# Fitting a minibinder to a charged surface of farnesyl diphosphate synthase

A surface that mixes exposed charges with small nonpolar patches asks two things of a binder: it must cover the patches closely and offer partners to the polar groups it shields from water. The site on this farnesyl diphosphate synthase, from unclassified Planctomycetota, posed that problem across helices and a loop rich in aspartate and arginine.

Target sequence: MSGVAADEDSSTRAERTLASQAGDAWIEAAQAWIEQGLAELVCAERRPEWPGLLREAMEYVLLAGGKRLRPALVRMVCEELGGTSELALPGALAIELVHTYSLVHDDLPCMDDDDLRRGRPTCHVAYGEDVAVLTGDALLTLAFEVLGGCGARAGELALVLARAAGSGGMVGGQVLDLRSDLRAPGHEGIREVHRLKTAALMGAASELGATAAGADADARAAAADFGRALGLCFQAVDDLLDVTGDAATLGKTPGKDAALERDTLVAELGLDGARAEAQLQAERARAAAARLGWVQGHRAVALIDRMLERRT

Starting binder, 69 residues: DLIQRFAAVILAGGDLDRIGAGGARLIARSSPREVRIMRNVAEYFLEKYPSPDDAAYLRELLAEPFARS

This is the structural model for those sequences.
């Protein structure tokens, strides 16, 4: 009995230090992994039959950078449930293609009317509205072409993504975001938009990873819950950063953010309410992680903490 | 990113000497694809945010009126 406490304390500190350092390294590796996968998917050598202008526009929007959180989540969940990065790749590519298509279409003049994204001219500014519409169409359909190549799991993977991205998920959320007359008043309507527009796709990222790993129904459900809660946490922090950051930091068109700020959690609940929402969703993400056996020190739990502490 | 910098030069507006020198340097460093994109970007912003001095300058700088496709 004597001496065991001192050895455990020293060993536990080293383990927490290593886990903390590993929490960012795997994200950077996942970003490089998906950047390479996207570039290979659409490169001219692989796609000689595509009209050149369309392929260029797809490259322009896909390879413009980004956090790549959704593909990283697909890979992390797949690996932690006994899969491999090779099993995760089709789902990771597909969800990033869907995410990117949604940004291209949301930026259109008939939608959010954004001239810049991440400081860069949007697709319709760079290529025209017609090419931007067709680029979004091409990205969306390519996502399902990629999943269609997954053999026995192709149908399950396609269903997870289609439900999350479709009329009962992200697209439905975009309708409610654009048409405030169609949603519940106040913070309940904004929460519904967040659940559909943001959280559905984040939940699908985790569920794609679990499905690709061959996880059972309970693990797939817990993974989906984890992804949704993480997405809602991410969105609450984004709403806070919109108030505390400037347009150059956030990459949005100057002046448009001021006109749109009224439809955020900060606008409806104040800063303290939005902070409470971020904490609540982090707690829900931790509960879902615990159902998967992911406890203190696990990279999934570290990701929740990173989400809460974001400054960009 | 040369496209992002070019957009920033246009949106800064109002300083013809800076727009001229900055725009020309960026175009000189750019690939044919990037110049096509820059032309589209310039045409879009000149239509949406008219500035007579900037419009005249940018049209001269990008003088390939039938190269768009």
């Amino acid at each position: 009995m004597s001496g065991v406490a001192a050895d455990e304390d020293s060993s536990t500190r080293a383990e927490r230090t290593l886990a903390s350092q590993a929490g960012d390294a795997w994200i950077e590796a996942a970003q490089a992994w998906i950047e390479q996968g996207l570039a290979e998917l659409v490169c001219a050598e692989r796609r000689p039959e595509w009209p050149g202008l369309l392929r260029e526009a797809m490259e322009y929007v896909l390879l413009a950078g980004g956090k790549r959180l959704r593909p990283a989540l697909v890979r992390m969940v797949c690996e932690e449930l006994g899969g491999t990065s090779e099993l995760a790749l089709p789902g990771a590519l597909a969800i990033e293609l869907v995410h990117t298509y949604s940004l291209v279409h949301d930026d259109l003049p008939c939608m959010d009317d954004d001239d810049l994204r991440r400081g860069r001219p949007t697709c319709h500014v760079a290529y025209g509205e017609d090419v931007a519409v067709l680029t979004g169409d091409a990205l969306l359909t390519l996502a399902f072409e990629v999943l269609g190549g997954c053999g026995a799991r192709a149908g399950e993977l396609a269903l997870v993504l289609a439900r999350a991205a479709g009329s009962g998920g992200m697209v439905g959320g975009q309708v409610l975001d654009l048409r405030s007359d169609l949603r519940a008043p106040g913070h309940e309507g904004i929460r519904e938009v967040h659940r559909l527009k943001t959280a559905a796709l984040m939940g699908a990222a985790s569920e794609l990873g679990a499905t690709a790993a061959g996880a059972d129904a309970d693990a797939r459900a817990a993974a989906a819950d984890f992804g949704r809660a993480l997405g809602l946490c991410f969105q609450a922090v984004d709403d806070l950063l919109d108030v505390t950051g400037d347009a150059a930091t956030l990459g949005k068109t100057p002046g448009k953010d001021a006109a749109l700020e009224r439809d955020t959690l900060v606008a409806e609940l104040g800063l303290d309410g939005a902070r409470a929402e971020a904490q609540l969703q982090a707690e829900r993400a931790r509960a879902a992680a615990a159902r998967l056996g992911w406890v203190q020190g696990h990279r999934a739990v570290a990701l929740i903490d990173r989400m809460l502490e974001r400054r960009t | 990113d040369l496209i992002q910098r070019f957009a920033a030069v246009i949106l800064a507006g109002g300083d013809l000497d800076r727009i001229g020198a900055g725009g020309a340097r960026l175009i000189a460093r750019s690939s044919p694809r990037e110049v096509r994109i820059m032309r589209n970007v310039a045409e879009y912003f000149l239509e949406k945010y008219p500035s007579p001095d900037d419009a005249a300058y940018l049209r001269e700088l990008l003088a390939e009126p039938f190269a768009r496709s």

The binder's first helix lay along target L116 and G119 to P121, while its third ran from target E56 and E59, past V125 and A126, to D113 and D115. All structures were computed, and each mutation's effect was judged from the predicted interface rather than measured. Mutations always refer to the binder, and each design was compared with the best so far, the working design.

## R5E/L11Y

R5E/L11Y brought a large predicted gain and became the working design. In the first helix, tyrosine kept the leucine's packing against target L116 and also reached D115, touching it and forming a hydrogen bond. Binder Y44 and F45 stopped packing on that aspartate. Position 5 reversed its charge but had no stable target contact in either form. The two mutations arrived together, so neither could be credited alone.

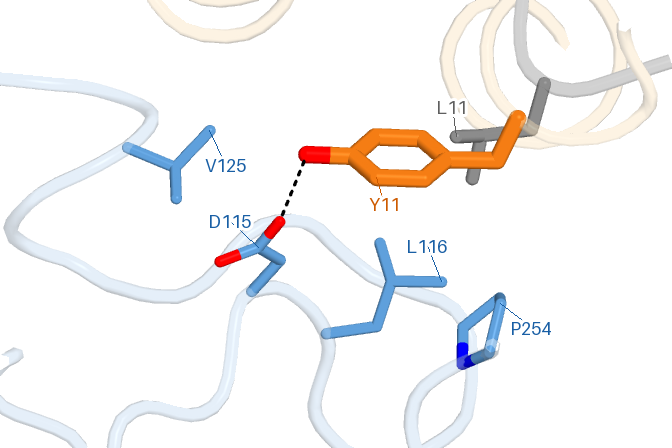
L11Y near target D115, L116, V125 and P254, with the old side chain gray, the new one orange and target residues blue. Each close-up shows one of several predicted models, with close polar atoms joined by dashes; a bond that most other predictions lack is treated as absent in the text.

## K48Y

K48Y was predicted to be harmful. The lysine, in the third helix, had formed salt bridges with target D113 and D115, whereas tyrosine found no lasting partner. Binder Y44 regained its packing on D115, but that apparently could not replace a positive charge between two carboxylates.

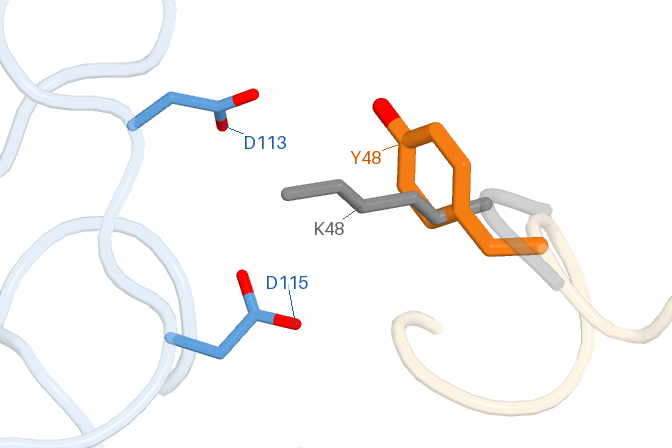
K48Y beside target D113 and D115.

## Y11L/R33M

With Y11L/R33M the modelled interface deteriorated. Leucine still touched target L116 but gave up the contacts with D115, on which binder Y44 and F45 packed again. In the third helix, methionine preserved the arginine's packing on target E56 without its salt bridge. Either missing polar interaction might have mattered.

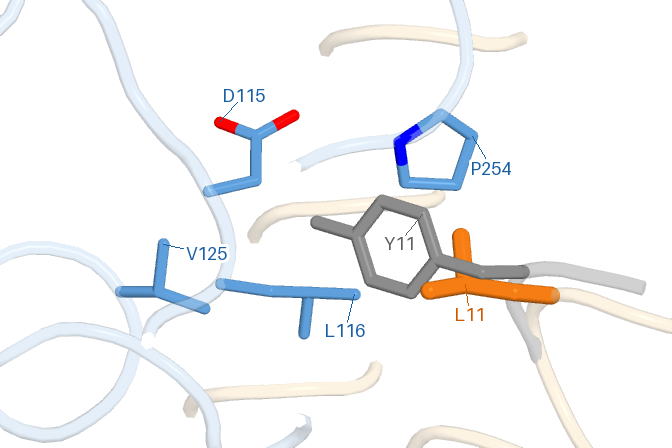
Y11L with target D115, L116, V125 and P254.

## V41A

V41A gave a predicted loss. From the middle of the third helix, valine had touched both target P121 and V125, while alanine reached only P121. Removing two methyl groups probably left this nonpolar patch less well covered.

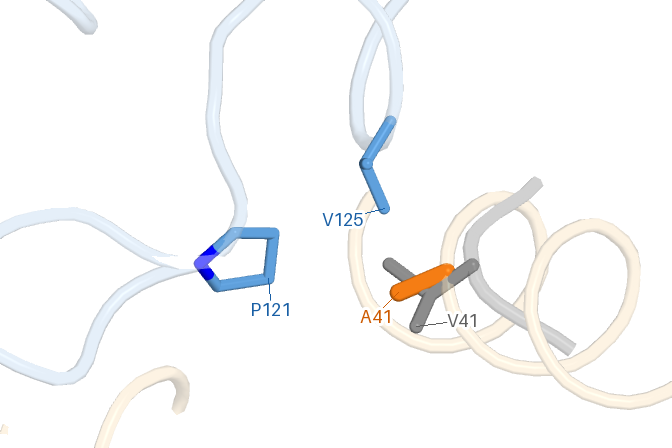
V41A facing target P121 and V125.

## P50Y

The modelled interface improved with P50Y, which joined the working design. Neither side chain at this loop position, just after the third helix, held a contact with the target. Nearby, however, binder Y44 gained packing on target D115 and F45 on both D115 and V125, while Y11 lost its hold on D115. Replacing a rigid proline may have let the helix end settle differently.

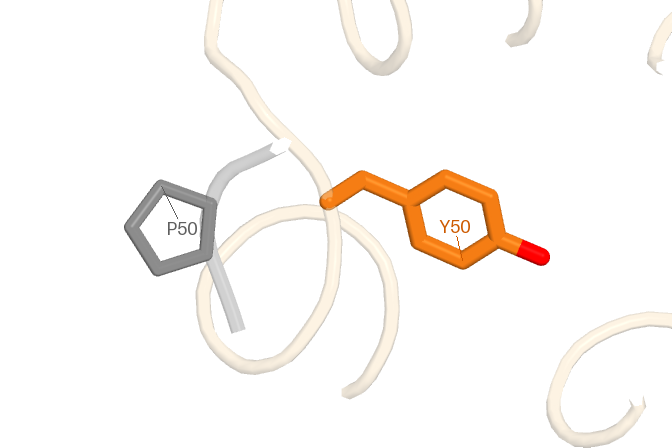
P50Y, with no target residue close enough to be drawn.

## A7V

A7V was predicted to be harmful. Alanine in the first helix had rested on target P121, and valine added L116. Binder Q4 also gained a hydrogen bond to the backbone of target R118. Yet binder I3 lost its packing on target Y60, V41 its packing on V125, and R33 its salt bridge with E59. The branched side chain seemed to shift the binder at the expense of contacts elsewhere.

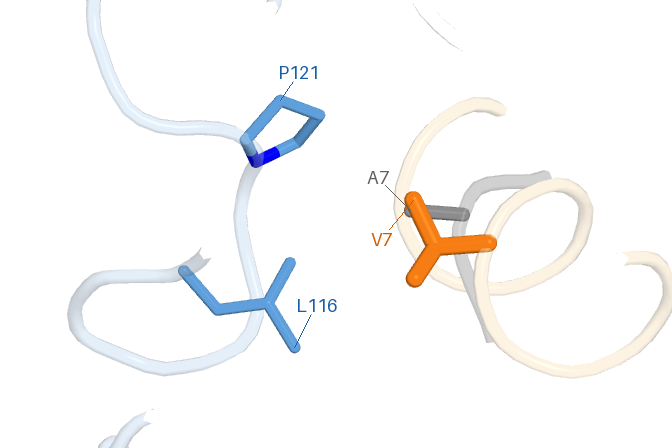
A7V against target L116 and P121.

## D1Q/K48M

A predicted loss followed D1Q/K48M. The binder's N-terminal aspartate had packed and paired with target R120, and its K48 had bridged D113 and D115. Neither neutral replacement kept a stable contact, although binder Q4 gained a hydrogen bond to the target's R118 backbone. The result fitted a need for complementary charge without showing how much each position contributed.

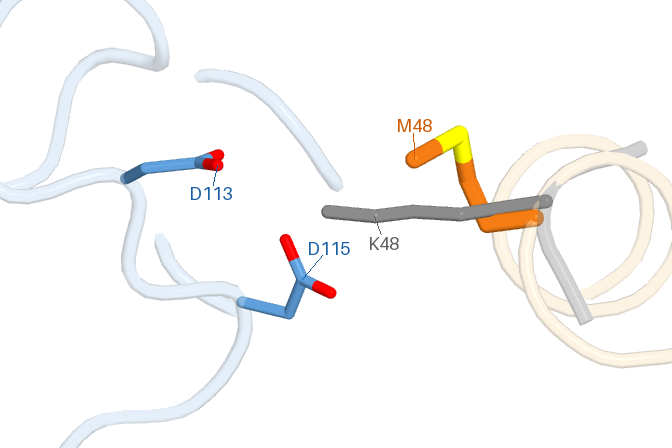
K48M near target D113 and D115.

## F45Y/K48S

The modelled interface deteriorated sharply with F45Y/K48S. Phenylalanine in the third helix had packed on target D115, L116 and V125, but tyrosine retained only D115, and the short serine replaced none of the lysine's contacts. Binder Y44 also lost its hydrogen bond to target D115 and its packing on H124, and Q4 its packing on R120. Nonpolar contact and charge pairing had suffered together.

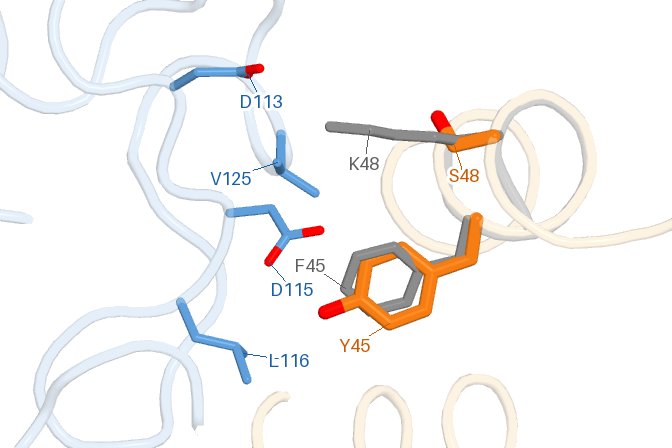
F45Y/K48S with target D113, D115, L116 and V125.

## R33K

R33K was predicted to be harmless, leaving the working design unchanged. Lysine kept the packing on target E56 and the salt bridge with E59. It gave up arginine's hydrogen bond to the E56 backbone, but also its closeness to the like charge of target R55. Either long, positive side chain appeared to suit this acidic spot.

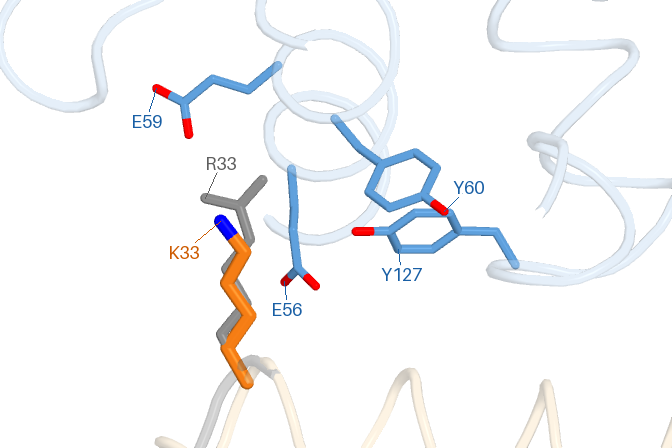
R33K near target E56, E59, Y60 and Y127.

## A7Y

A7Y produced a large predicted loss. Like valine, tyrosine touched target L116 as well as P121, and binder I3 again lost its contact with target Y60. Binder K48 stopped packing on D115, while Q4 gained a hydrogen bond to the G119 backbone. The aromatic ring was probably too bulky for a place where the helix approached the target closely.

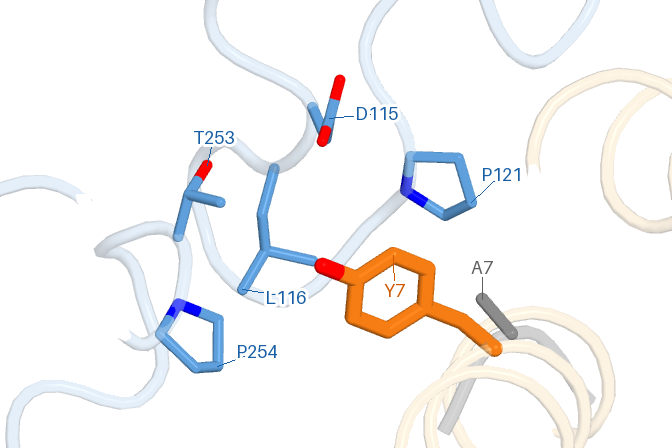
A7Y among target D115, L116, P121, T253 and P254.

## D1A/F45W

D1A/F45W was predicted to be harmful. Alanine abandoned the salt bridge and packing with target R120, whereas tryptophan touched the same residues as phenylalanine: D115, L116 and V125. Binder I3 and K48 lost their packing on target Y60 and D115, respectively. The missing charge, the larger ring or both could have been responsible.

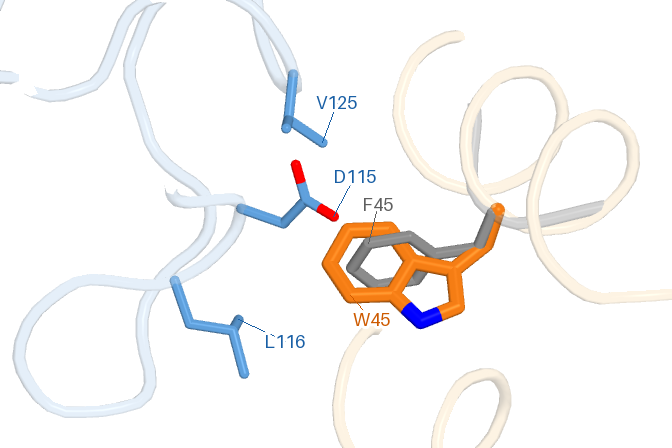
F45W against target D115, L116 and V125.

## A7L/N40Y

A large predicted loss came with A7L/N40Y. Leucine spread beyond target P121 to L116 and R120. In the third helix, tyrosine packed along target A126, Y127 and G128 but lacked the asparagine's hydrogen bond to the A126 backbone. Binder I3, Q4 and K48 changed contacts just as they had with A7Y. Crowding at position 7 was again plausible, though it could not be separated from the change at 40.

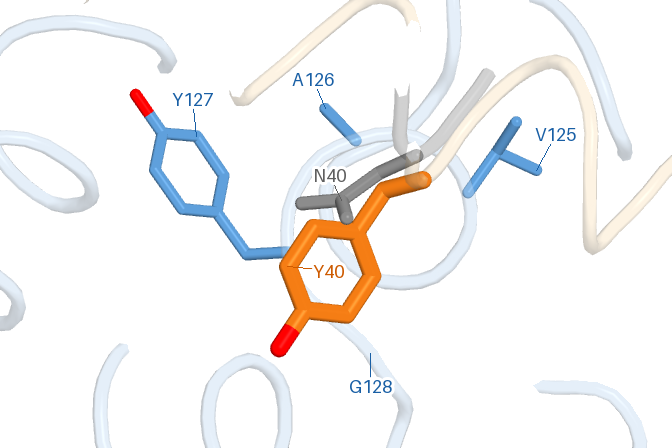
N40Y beside target V125, A126, Y127 and G128.

## N40V

The modelled interface deteriorated with N40V. Valine only grazed target V125 and A126, and its side chain could not hydrogen-bond to the A126 backbone. New contacts from binder V41 to target A126 and from Q4 to the R118 backbone did not compensate. The asparagine's value probably lay in placing an amide within reach of the target's main chain.

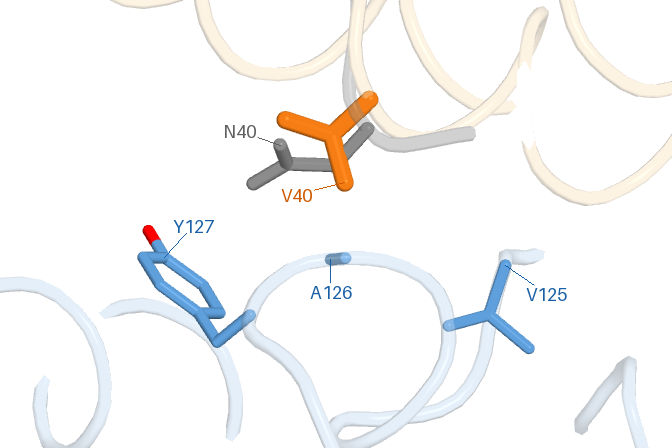
N40V near target V125, A126 and Y127.

## R36Q

R36Q made no appreciable predicted difference and was not carried forward. Glutamine in the third helix lost the arginine's salt bridge with target E56, and binder F45 stopped packing on target V125. The contacts did not explain this tolerance, although binder R33 may have supplied enough positive charge nearby.

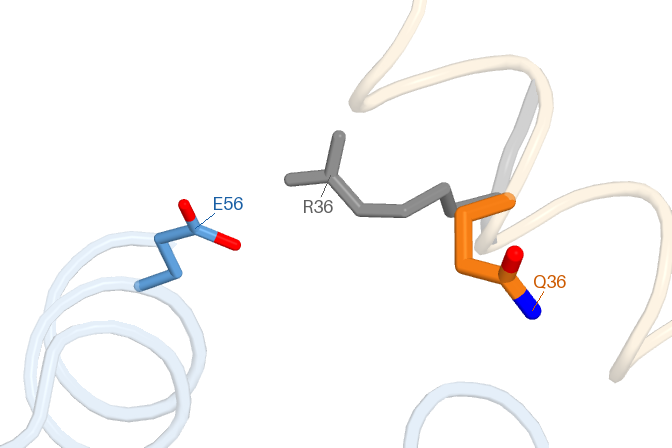
R36Q opposite target E56.

## F45Y

F45Y on its own was predicted to be harmful. Tyrosine hydrogen-bonded to the backbone of target D115 and still packed on D115 and V125, but lost L116. Binder Q4 and K48 also lost their packing on target R120 and D115, respectively. Accommodating the hydroxyl apparently cost more than its bond returned. The loss was smaller than with F45Y/K48S, suggesting that removing the lysine had added to the damage there.

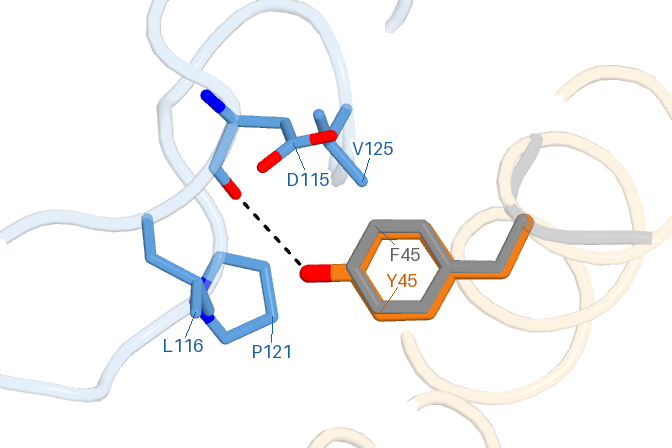
F45Y with target D115, L116, P121 and V125.

## Y11L

Y11L alone was predicted to be helpful and entered the working design. By this stage, with P50Y present, the tyrosine no longer had a stable target contact, and leucine restored packing on target L116. The same reversion had accompanied a loss when paired with R33M, but the tyrosine then still bonded to D115, so either the second mutation or the different surroundings could explain the contrast.

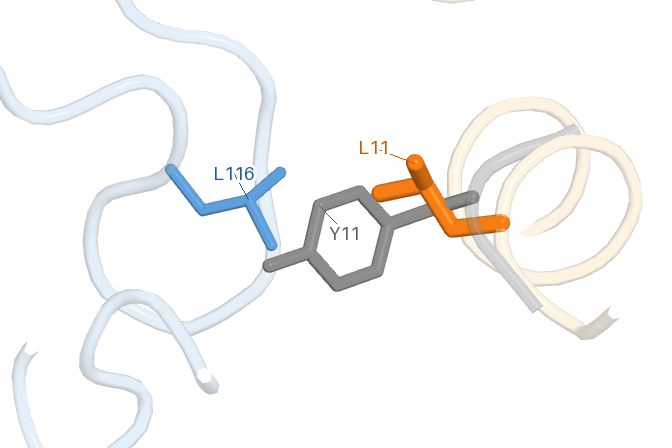
Y11L beside target L116.

## The resulting binder

The best design overall differed from the start only by R5E/P50Y. Its modelled interface was confident and represented a large predicted gain, although neither changed residue made a stable contact with the target.

Final sequence: DLIQEFAAVILAGGDLDRIGAGGARLIARSSPREVRIMRNVAEYFLEKYYSPDDAAYLRELLAEPFARS

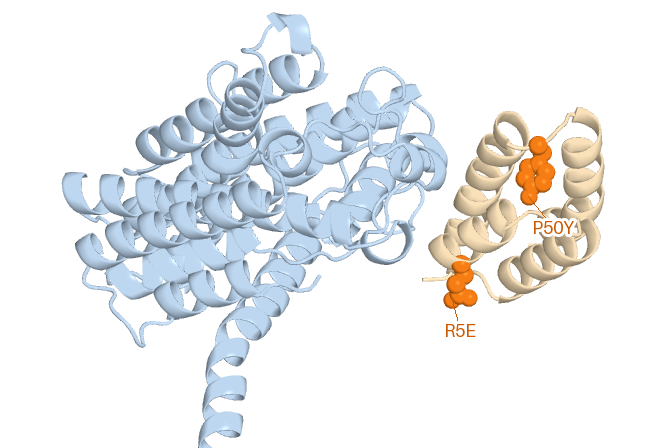
The whole final complex, with the target pale blue, the binder pale orange and the side chains that differ from the start as orange spheres.

## What this target wanted

The predictions favored a closely fitted nonpolar center: binder V41 over target P121 and V125, F45 against L116 and V125, L11 on L116 in the final setting, and a small alanine at position 7 over P121. Binder I3 and I37 also supplied packing, and Y44 and Y49 hydrogen-bonded to target D115, but these four were never varied.

Around that center, the predictions favored N40 for the target's A126 backbone and a positive K48 for D113 and D115. Position 33 accepted arginine or lysine opposite target E59, while the charge at 36 was dispensable. Binder D1 paired with target R120 and seemed worth keeping, though it was never changed alone. Away from direct contact, tyrosine was preferred to proline at 50, and E5 was retained without a separate test.

The changes to avoid, by these predictions, were adding bulk at 7, trimming V41, putting a hydroxyl on F45, and giving up the amide at 40 or the charge at 48. Extra contacts from a larger side chain were a poor guide when they came with losses elsewhere in the interface.